A threonine on an exposed strand of Peptidase S41, from Bacteroidaceae, sat at the center of this site, offering its backbone for pairing with a minibinder strand. Every complex described here was modeled, and every binding outcome is a prediction, not a measurement.

Target sequence: MESEMLMDEVVRLLRQGCSVTLRVTGKSMCPFLMPTRDKVLLCPALSFRIGDIVLVGTATKEFVLHRIYEMGMDTLLLMGDGNLSQMEVCSRDVVLGKAVKIIRKGHEVDCSSRMERFLSLTWMRLRPFRRGLLVVCRFFLNGLDDKK

Starting binder, 94 residues: MKVKKLYVFEFIAKEKPKEEFQAVAQLPFKVKLNGEEVEVGYIFYLKGGKNFAKIYASEKVSEEEAKEAVKIAYKDFFDLDAENIELIKVEELQ

The two are predicted to dock like this:
């Protein structure tokens, strides 16, 4: 009930063709989306592909902003970049929007740029080493983002 | 937090954000109002070139507190100032 009303309006805006910018609050998309520091511009998801970051709604009205790892005919397999093994399976029909830009103070990252695409797909392929990679990333970022 | 009220404001921002936006949103947003930390939800949006803010809040958040929340949230999100904040309407929510 409480957060449903605001997120219902966000969903309505996306379905009307509007873009919505959200501040990143979770750690599940580290290192590509850093909590508090990053904002993400979501646009209606008219099309999407493996490697895109999408917003989906769960049956319990929780919302997930994760990367597409696999695409079936009717289903998507999603995973957060900061997750070691947890994944989500959802219908294509519950995709509410996709990330097109990451906004940091002073600059923007285009999610479809060749560099960002390369980094994203490489990260996905390096999943067997993710535990070590995340330890390294968190070590260098510990003094910046672990203040909660 | 139980959302019981929706405040809608119009306001002026003398400086425009560097990034273009149609809407920005956050819930929960923790904000200190009159010395007490509360949670609100907000949406900032543009309509007809004007700035609007929706504040989703509990029953205990007054109009003046919601107005202060607009100032704080806008500064937090954009690092810019919201001025001349005027109430458009208040809705009681179920």
């Amino acid at each position: 009930m409480e957060s449903e009303m605001l997120m219902d309006e966000v969903v309505r805006l996306l379905r009307q063709g509007c873009s919505v910018t959200l501040r990143v609050t979770g750690k599940s998309m580290c290192p590509f989306l850093m909590p508090t520091r990053d904002k993400v511009l979501l646009c209606p998801a008219l099309s999407f592909r493996i490697g895109d970051i999408v917003l989906v709604g769960t049956a319990t009205k929780e919302f997930v902003l994760h990367r597409i790892y696999e695409m079936g005919m009717d289903t998507l397999l999603l995973m957060g970049d900061g997750n070691l093994s947890q994944m989500e399976v959802c219908s294509r029909d519950v995709v509410l929007g996709k990330a097109v830009k990451i906004i940091r103070k002073g600059h923007e990252v285009d999610c479809s740029s060749r560099m960002e695409r390369f980094l994203s797909l490489t990260w996905m392929r390096l999943r067997p080493f993710r535990r070590g990679l995340l330890v390294v990333c968190r070590f260098f970022l510990n003094g910046l983002d672990d203040k909660k | 937090m139980k959302v019981k009220k929706l405040y809608v404001f119009e306001f002026i921002a003398k400086e425009k954000p560097k990034e273009e936006f149609q809407a920005v949103a956050q819930l929960p947003f923790k904000v200190k109002l009159n010395g007490e930390e509360v949670e609100v939800g907000y949406i900032f949006y543009l309509k007809g070139g004007k700035n609007f803010a929706k504040i989703y809040a509990s029953e205990k958040v007054s109009e003046e507190e919601a107005k202060e929340a607009v100032k704080i949230a806008y500064k937090d999100f954009f690092d810019l100032d919201a001025e001349n904040i005027e109430l458009i309407k208040v809705e009681e929510l179920q």

That threonine was target Thr21, and binder Ala23 and Ala25, on strand 2, made backbone hydrogen bonds with it. Binder Leu27, Ile43 and Tyr56 rested against the target's N-terminal helix around Leu6. Salt bridges joined binder Lys54 to target Glu9 and binder Asp76 to target Arg23. This design served as the first lead.

The A23L+L27M mutations severely compromised predicted affinity. Binder Ala23 had paired with target Thr21, while Leu27, in the following loop, had touched target Ser3 and Leu6. Both replacements were hydrophobic, but the variant could not be docked reliably, leaving the cause open.

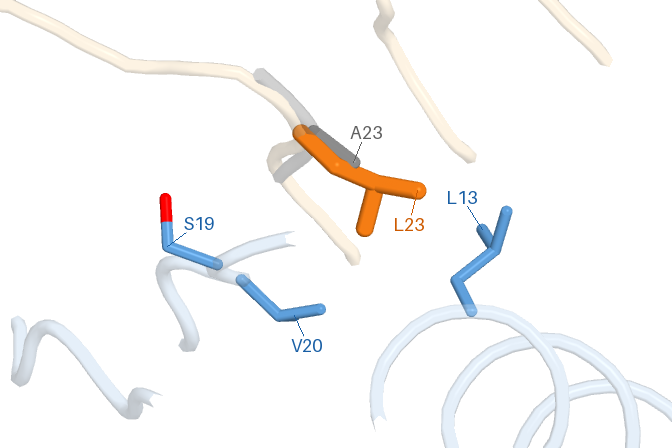
A23L is shown near target Leu13, Ser19 and Val20, with the old side chain gray, the new one orange and target residues blue. These views use one predicted model apiece and draw its polar contacts as dashes; some don't hold up in repeat predictions, and the text doesn't count them.

E19W+F77Q was worth a look because it greatly impaired modeled binding. Binder Glu19, in a loop, had only grazed target Ile103 and Glu108, whereas Phe77, on helix 1, had lain against target Thr21 and Lys39. Trading that ring for a polar amide may have cost packing, but no dependable complex emerged, and the bulky tryptophan could also have been responsible.

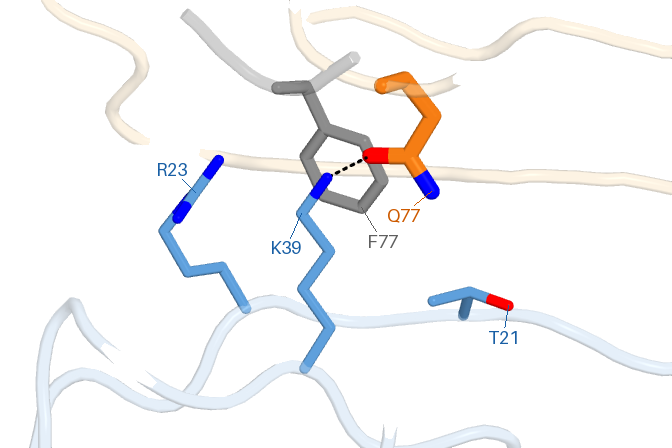
F77Q is shown with target Thr21, Arg23 and Lys39.

A23G+D79E likely made the binder looser than the current lead. Glycine can still form the backbone bond that binder Ala23 made with target Thr21, but its flexibility tends to destabilize strands. Binder Asp79, in a loop, had no lasting target contact. The placement was too uncertain to test either mutation's role.

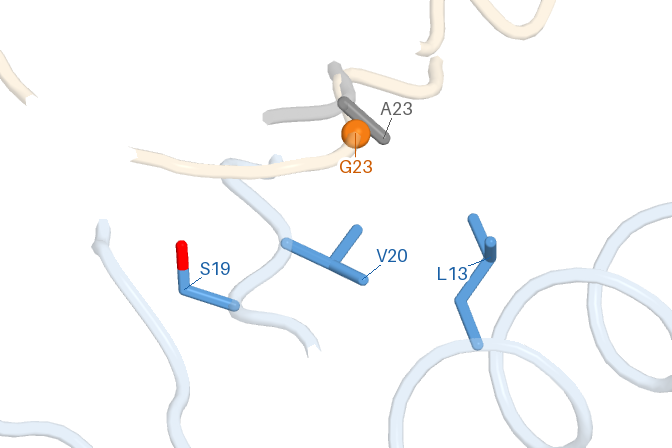
A23G is shown with target Leu13, Ser19 and Val20.

The bottom line on F21N+A25M was much poorer predicted binding. Binder Phe21, in a loop, had brushed target Thr21, and Ala25 had paired with its backbone. A long methionine might have crowded the paired strands, although without a trustworthy complex this remained a guess.

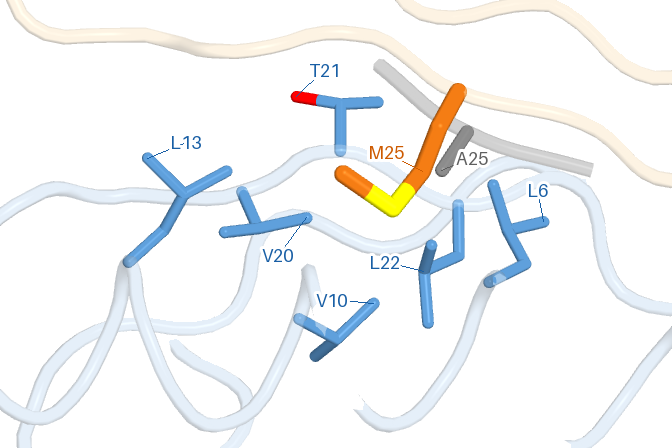
A25M is shown with target Leu6, Val10, Leu13, Val20, Thr21 and Leu22.

The Q26F+K54L mutations sharply reduced computed affinity. Binder Gln26, on strand 2, had leaned on target Arg23, and Lys54, on strand 5, had formed the salt bridge to target Glu9. Leucine cannot keep that bridge, a plausible cost, but the model found no convincing arrangement to examine.

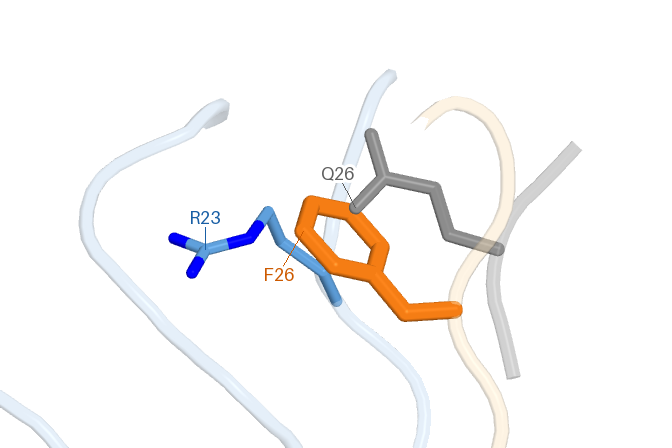
Q26F is shown with target Arg23.

Q26E+F77L merited a look because it impaired predicted binding. Binder Glu26 added a salt bridge to target Arg23, but Leu77 scarcely reached target Lys39, giving up the phenylalanine's packing and backbone hydrogen bond. Binder Gln22 also lost a hydrogen bond to target Ser19, and binder Tyr56 left target Met5. These losses apparently outweighed the new charge pair.

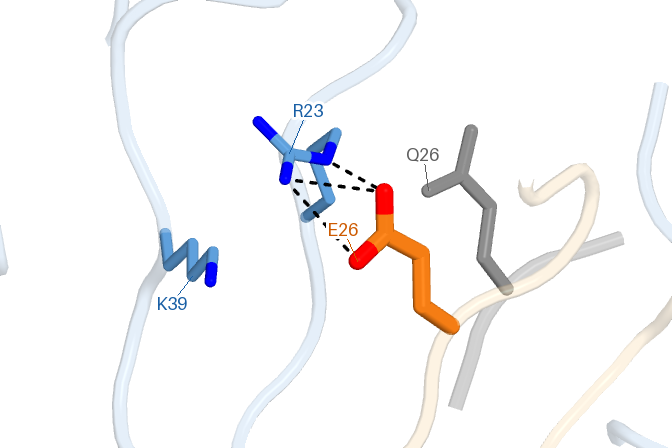
Q26E is shown with target Arg23 and Lys39.

V24Q likely made a looser binder than the current lead. Binder Val24, midway along strand 2, had rested on target Thr21. A long, flexible glutamine may have fitted poorly there, but the modeled complex was too uncertain to say.

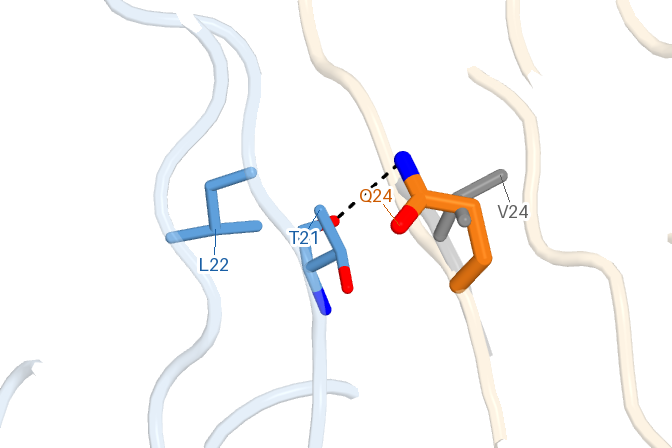
V24Q is shown with target Thr21 and Leu22.

For A23F+L27F, the bottom line was improved predicted binding. Binder Phe23 kept the backbone bond to target Thr21 and added packing on target Leu13, Cys18 and Val20, a hydrophobic patch alanine had left unused. Binder Phe27 touched target Ser3 and Leu6, as leucine had. Covering the patch was a plausible source of the gain, though the mutations came together. This variant became the current lead.

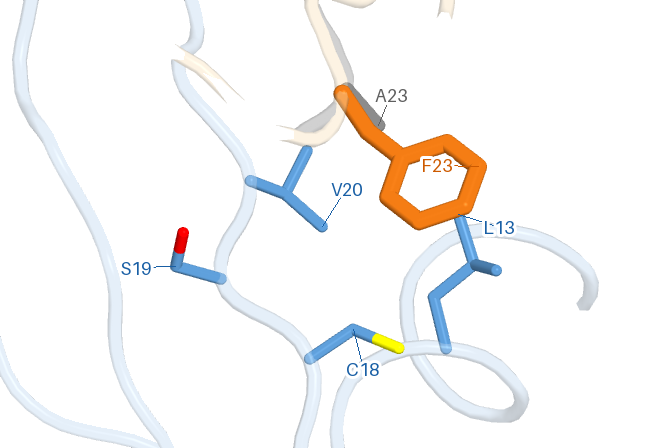
A23F is shown with target Leu13, Cys18, Ser19 and Val20.

The V24S mutation boosted predicted affinity. In the current lead, binder Val24 only skimmed target Thr21, and serine did the same. The gains appeared next door: binder Ala25 added a backbone bond to target Arg23, and binder Gln26 reached target Thr25. The smaller side chain may have let the strands pair further along. Ser24 was carried forward.

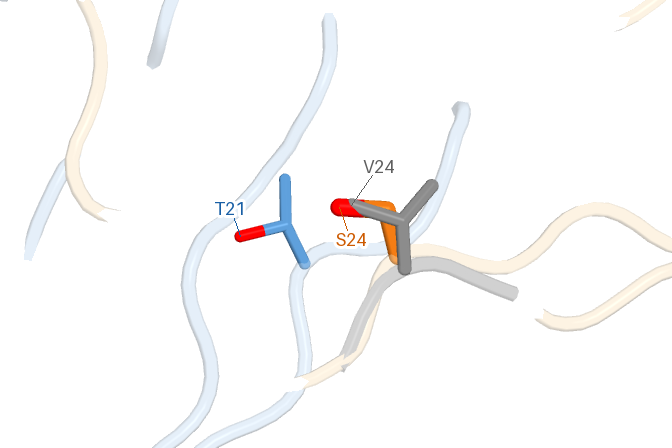
V24S is shown with target Thr21.

I43L+Y56D deserved a look because it improved modeled binding. On strand 4, binder Leu43 kept isoleucine's contact with target Glu9 but not with Leu6, while on strand 5, Asp56 touched target Leu6 as tyrosine had. The binder shifted, bringing its Phe27 onto target Val10, while its Gln22 lost hydrogen bonding to target Ser19 and its Val3 left target Met5. Better seating against the helix may have repaid those losses. Both mutations joined the current lead.

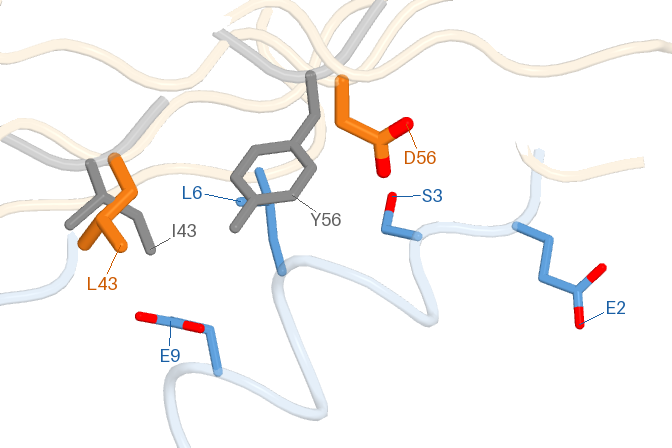
Y56D and I43L are shown with target Glu2, Ser3, Leu6 and Glu9.

F27Y likely loosened the binder relative to the current lead. Binder Phe27 had nestled against target Leu6, Met7 and Val10, whereas tyrosine packed only on target Ser3. Its hydroxyl was probably unwelcome on that greasy surface. New contacts from binder Asp56 to target Leu6's backbone and from binder Phe77 to target Arg23 did not compensate.

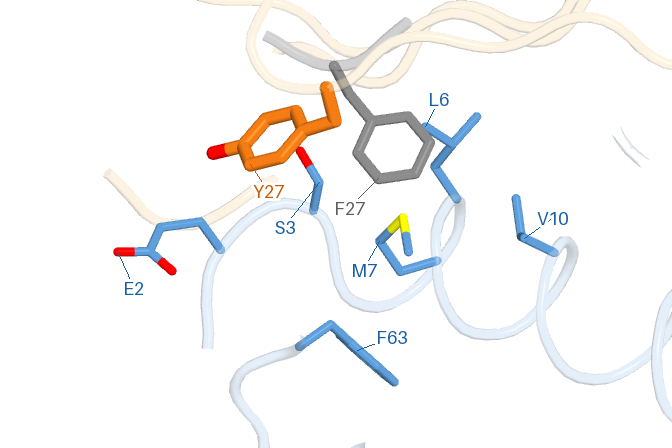
F27Y is shown with target Glu2, Ser3, Leu6, Met7, Val10 and Phe63.

The bottom line on F27L was essentially unchanged predicted binding. Binder Leu27 held target Leu6 and Met7, exchanging Val10 for Ser3. The position therefore seemed to need a nonpolar group more than a ring, which also suggested that Phe23 had supplied the earlier gain from A23F+L27F. The current lead kept Phe27.

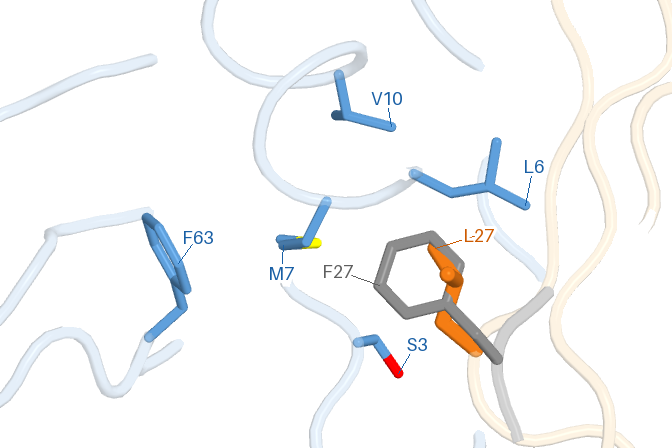
F27L is shown with target Ser3, Leu6, Met7, Val10 and Phe63.

The Y45P+D56Y mutations left computed affinity about the same. Binder position 45, on strand 4, made no sustained target contact as either residue. Restored Tyr56 packed on target Met5 as well as Leu6 and hydrogen-bonded to target Glu9, but the binder shifted and its Phe27 lost target Val10. These changes may have canceled, and neither mutation was kept.

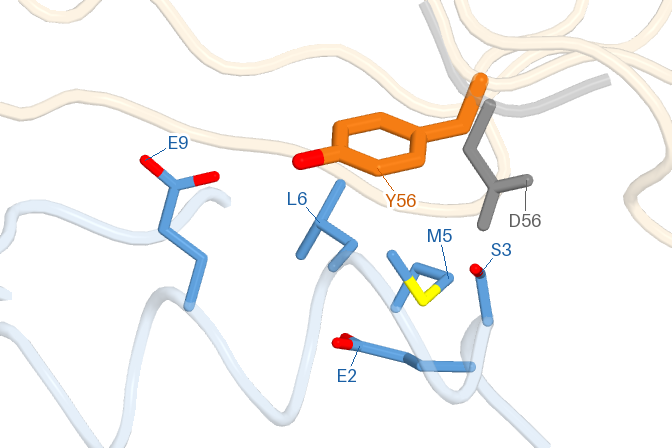
D56Y is shown with target Glu2, Ser3, Met5, Leu6 and Glu9.

Q26W+F27E was worth examining because it badly impaired predicted binding. Binder Trp26 abandoned glutamine's contacts with target Arg23 and Thr25 and only grazed target Leu6. Binder Glu27 made no persistent contact, as might be expected of a charge facing a hydrophobic surface. Binder Phe21 also left target Thr21 and Ile103, and gains at binder Glu19 and Gln22 fell short.

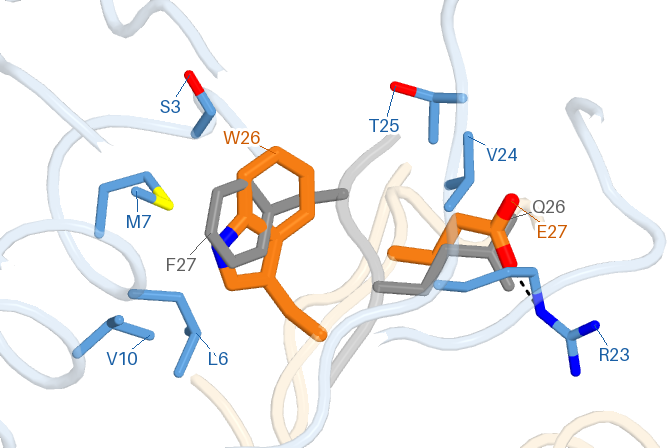
F27E and Q26W are shown with target Ser3, Leu6, Met7, Val10, Arg23, Val24 and Thr25.

F23L+F27D likely made the binder far looser than the current lead. It removed the binder's rings from both hydrophobic patches, target Leu13, Cys18 and Val20 on one side and Leu6, Met7 and Val10 on the other. No reliable complex resulted. A smaller side chain at the first patch and a charge at the second could each have hurt.

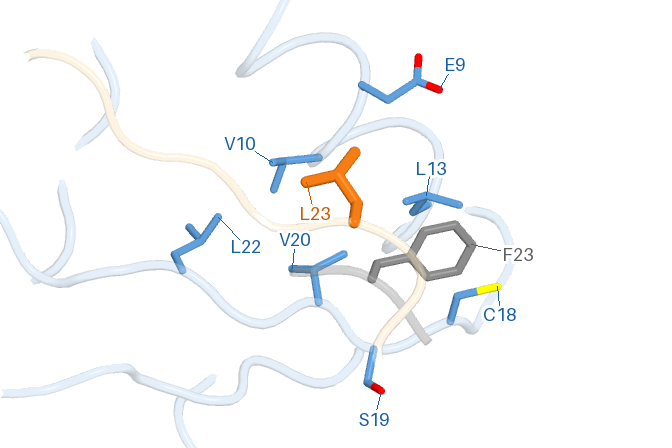
F23L is shown with target Glu9, Val10, Leu13, Cys18, Ser19, Val20 and Leu22.

For A25V, the bottom line was poorer predicted binding. Binder Val25 kept the backbone bonds to target Thr21 and Arg23 and added packing on target Val10, Val20 and Leu22, yet binder Phe27 lost Val10. The branched side chain may have crowded a tight space, so more contact need not mean a better fit.

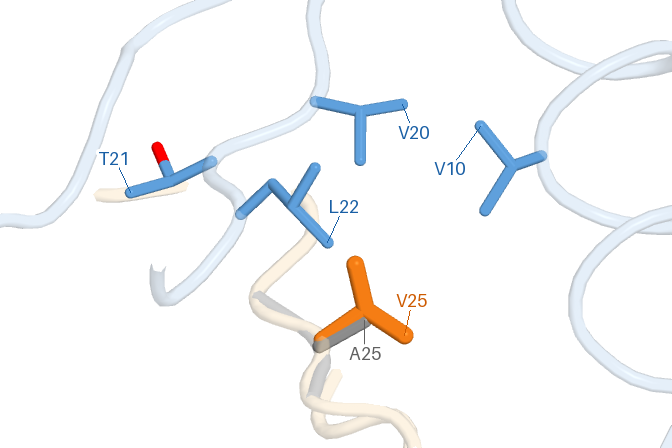
A25V is shown with target Val10, Val20, Thr21 and Leu22.

The Y42F+N51H mutations raised predicted affinity. Binder position 42, on strand 4, only brushed target Leu6 before and after, and position 51, on strand 5, stayed clear of the target, so direct contacts did not explain the gain. Elsewhere, binder Glu20 gained a backbone hydrogen bond to target Thr21 and a salt bridge to target Lys101, though it replaced binder Glu19 beside the like-charged target Glu108. Binder Phe77 slipped off target Thr21. Both mutations were kept.

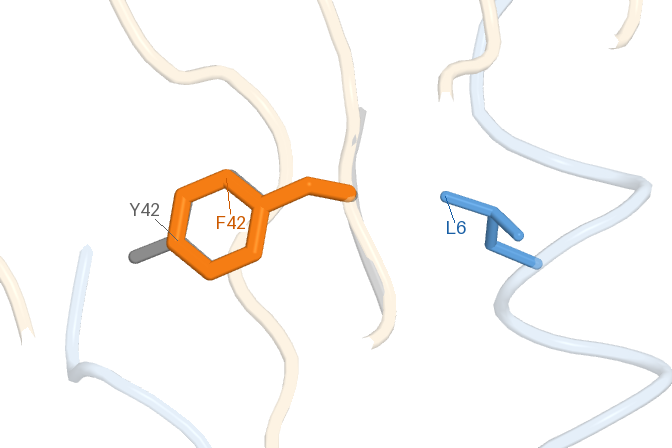
Y42F is shown with target Leu6.

That variant, carrying A23F+V24S+L27F+Y42F+I43L+N51H+Y56D, was the best overall. It was predicted to bind far better than the starting design, with a confidently modeled interface.

Final binder: MKVKKLYVFEFIAKEKPKEEFQFSAQFPFKVKLNGEEVEVGFLFYLKGGKHFAKIDASEKVSEEEAKEAVKIAYKDFFDLDAENIELIKVEELQ

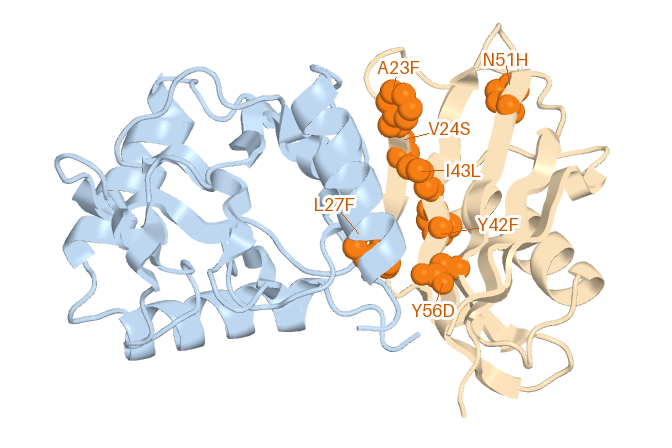
The whole final complex is shown with the target pale blue, the binder pale orange and side chains that differ from the start as orange spheres.

For this target, the predictions favored a binder strand paired with target Thr21 and Arg23, with a hydrophobic anchor at each end. Phenylalanine at binder position 23 covered target Leu13, Cys18 and Val20, while phenylalanine or leucine at 27 covered the helix around target Leu6 and Met7. Between the anchors, small residues did best: serine at 24 and alanine at 25.

Around this core, the favored design kept binder Gln26 and Asp76 against target Arg23, binder Lys54 against target Glu9, binder Glu20 against target Lys101, and binder Phe77 on target Arg23 and Lys39, although none was tested alone. The predictions argued against glutamine at binder position 24, extra bulk at 25 and a hydroxyl at 27. With less certainty, because the mutations came in pairs, they also disfavored acidic residues at 27, large aromatics at 26, and replacing Phe23, Lys54 or Phe77.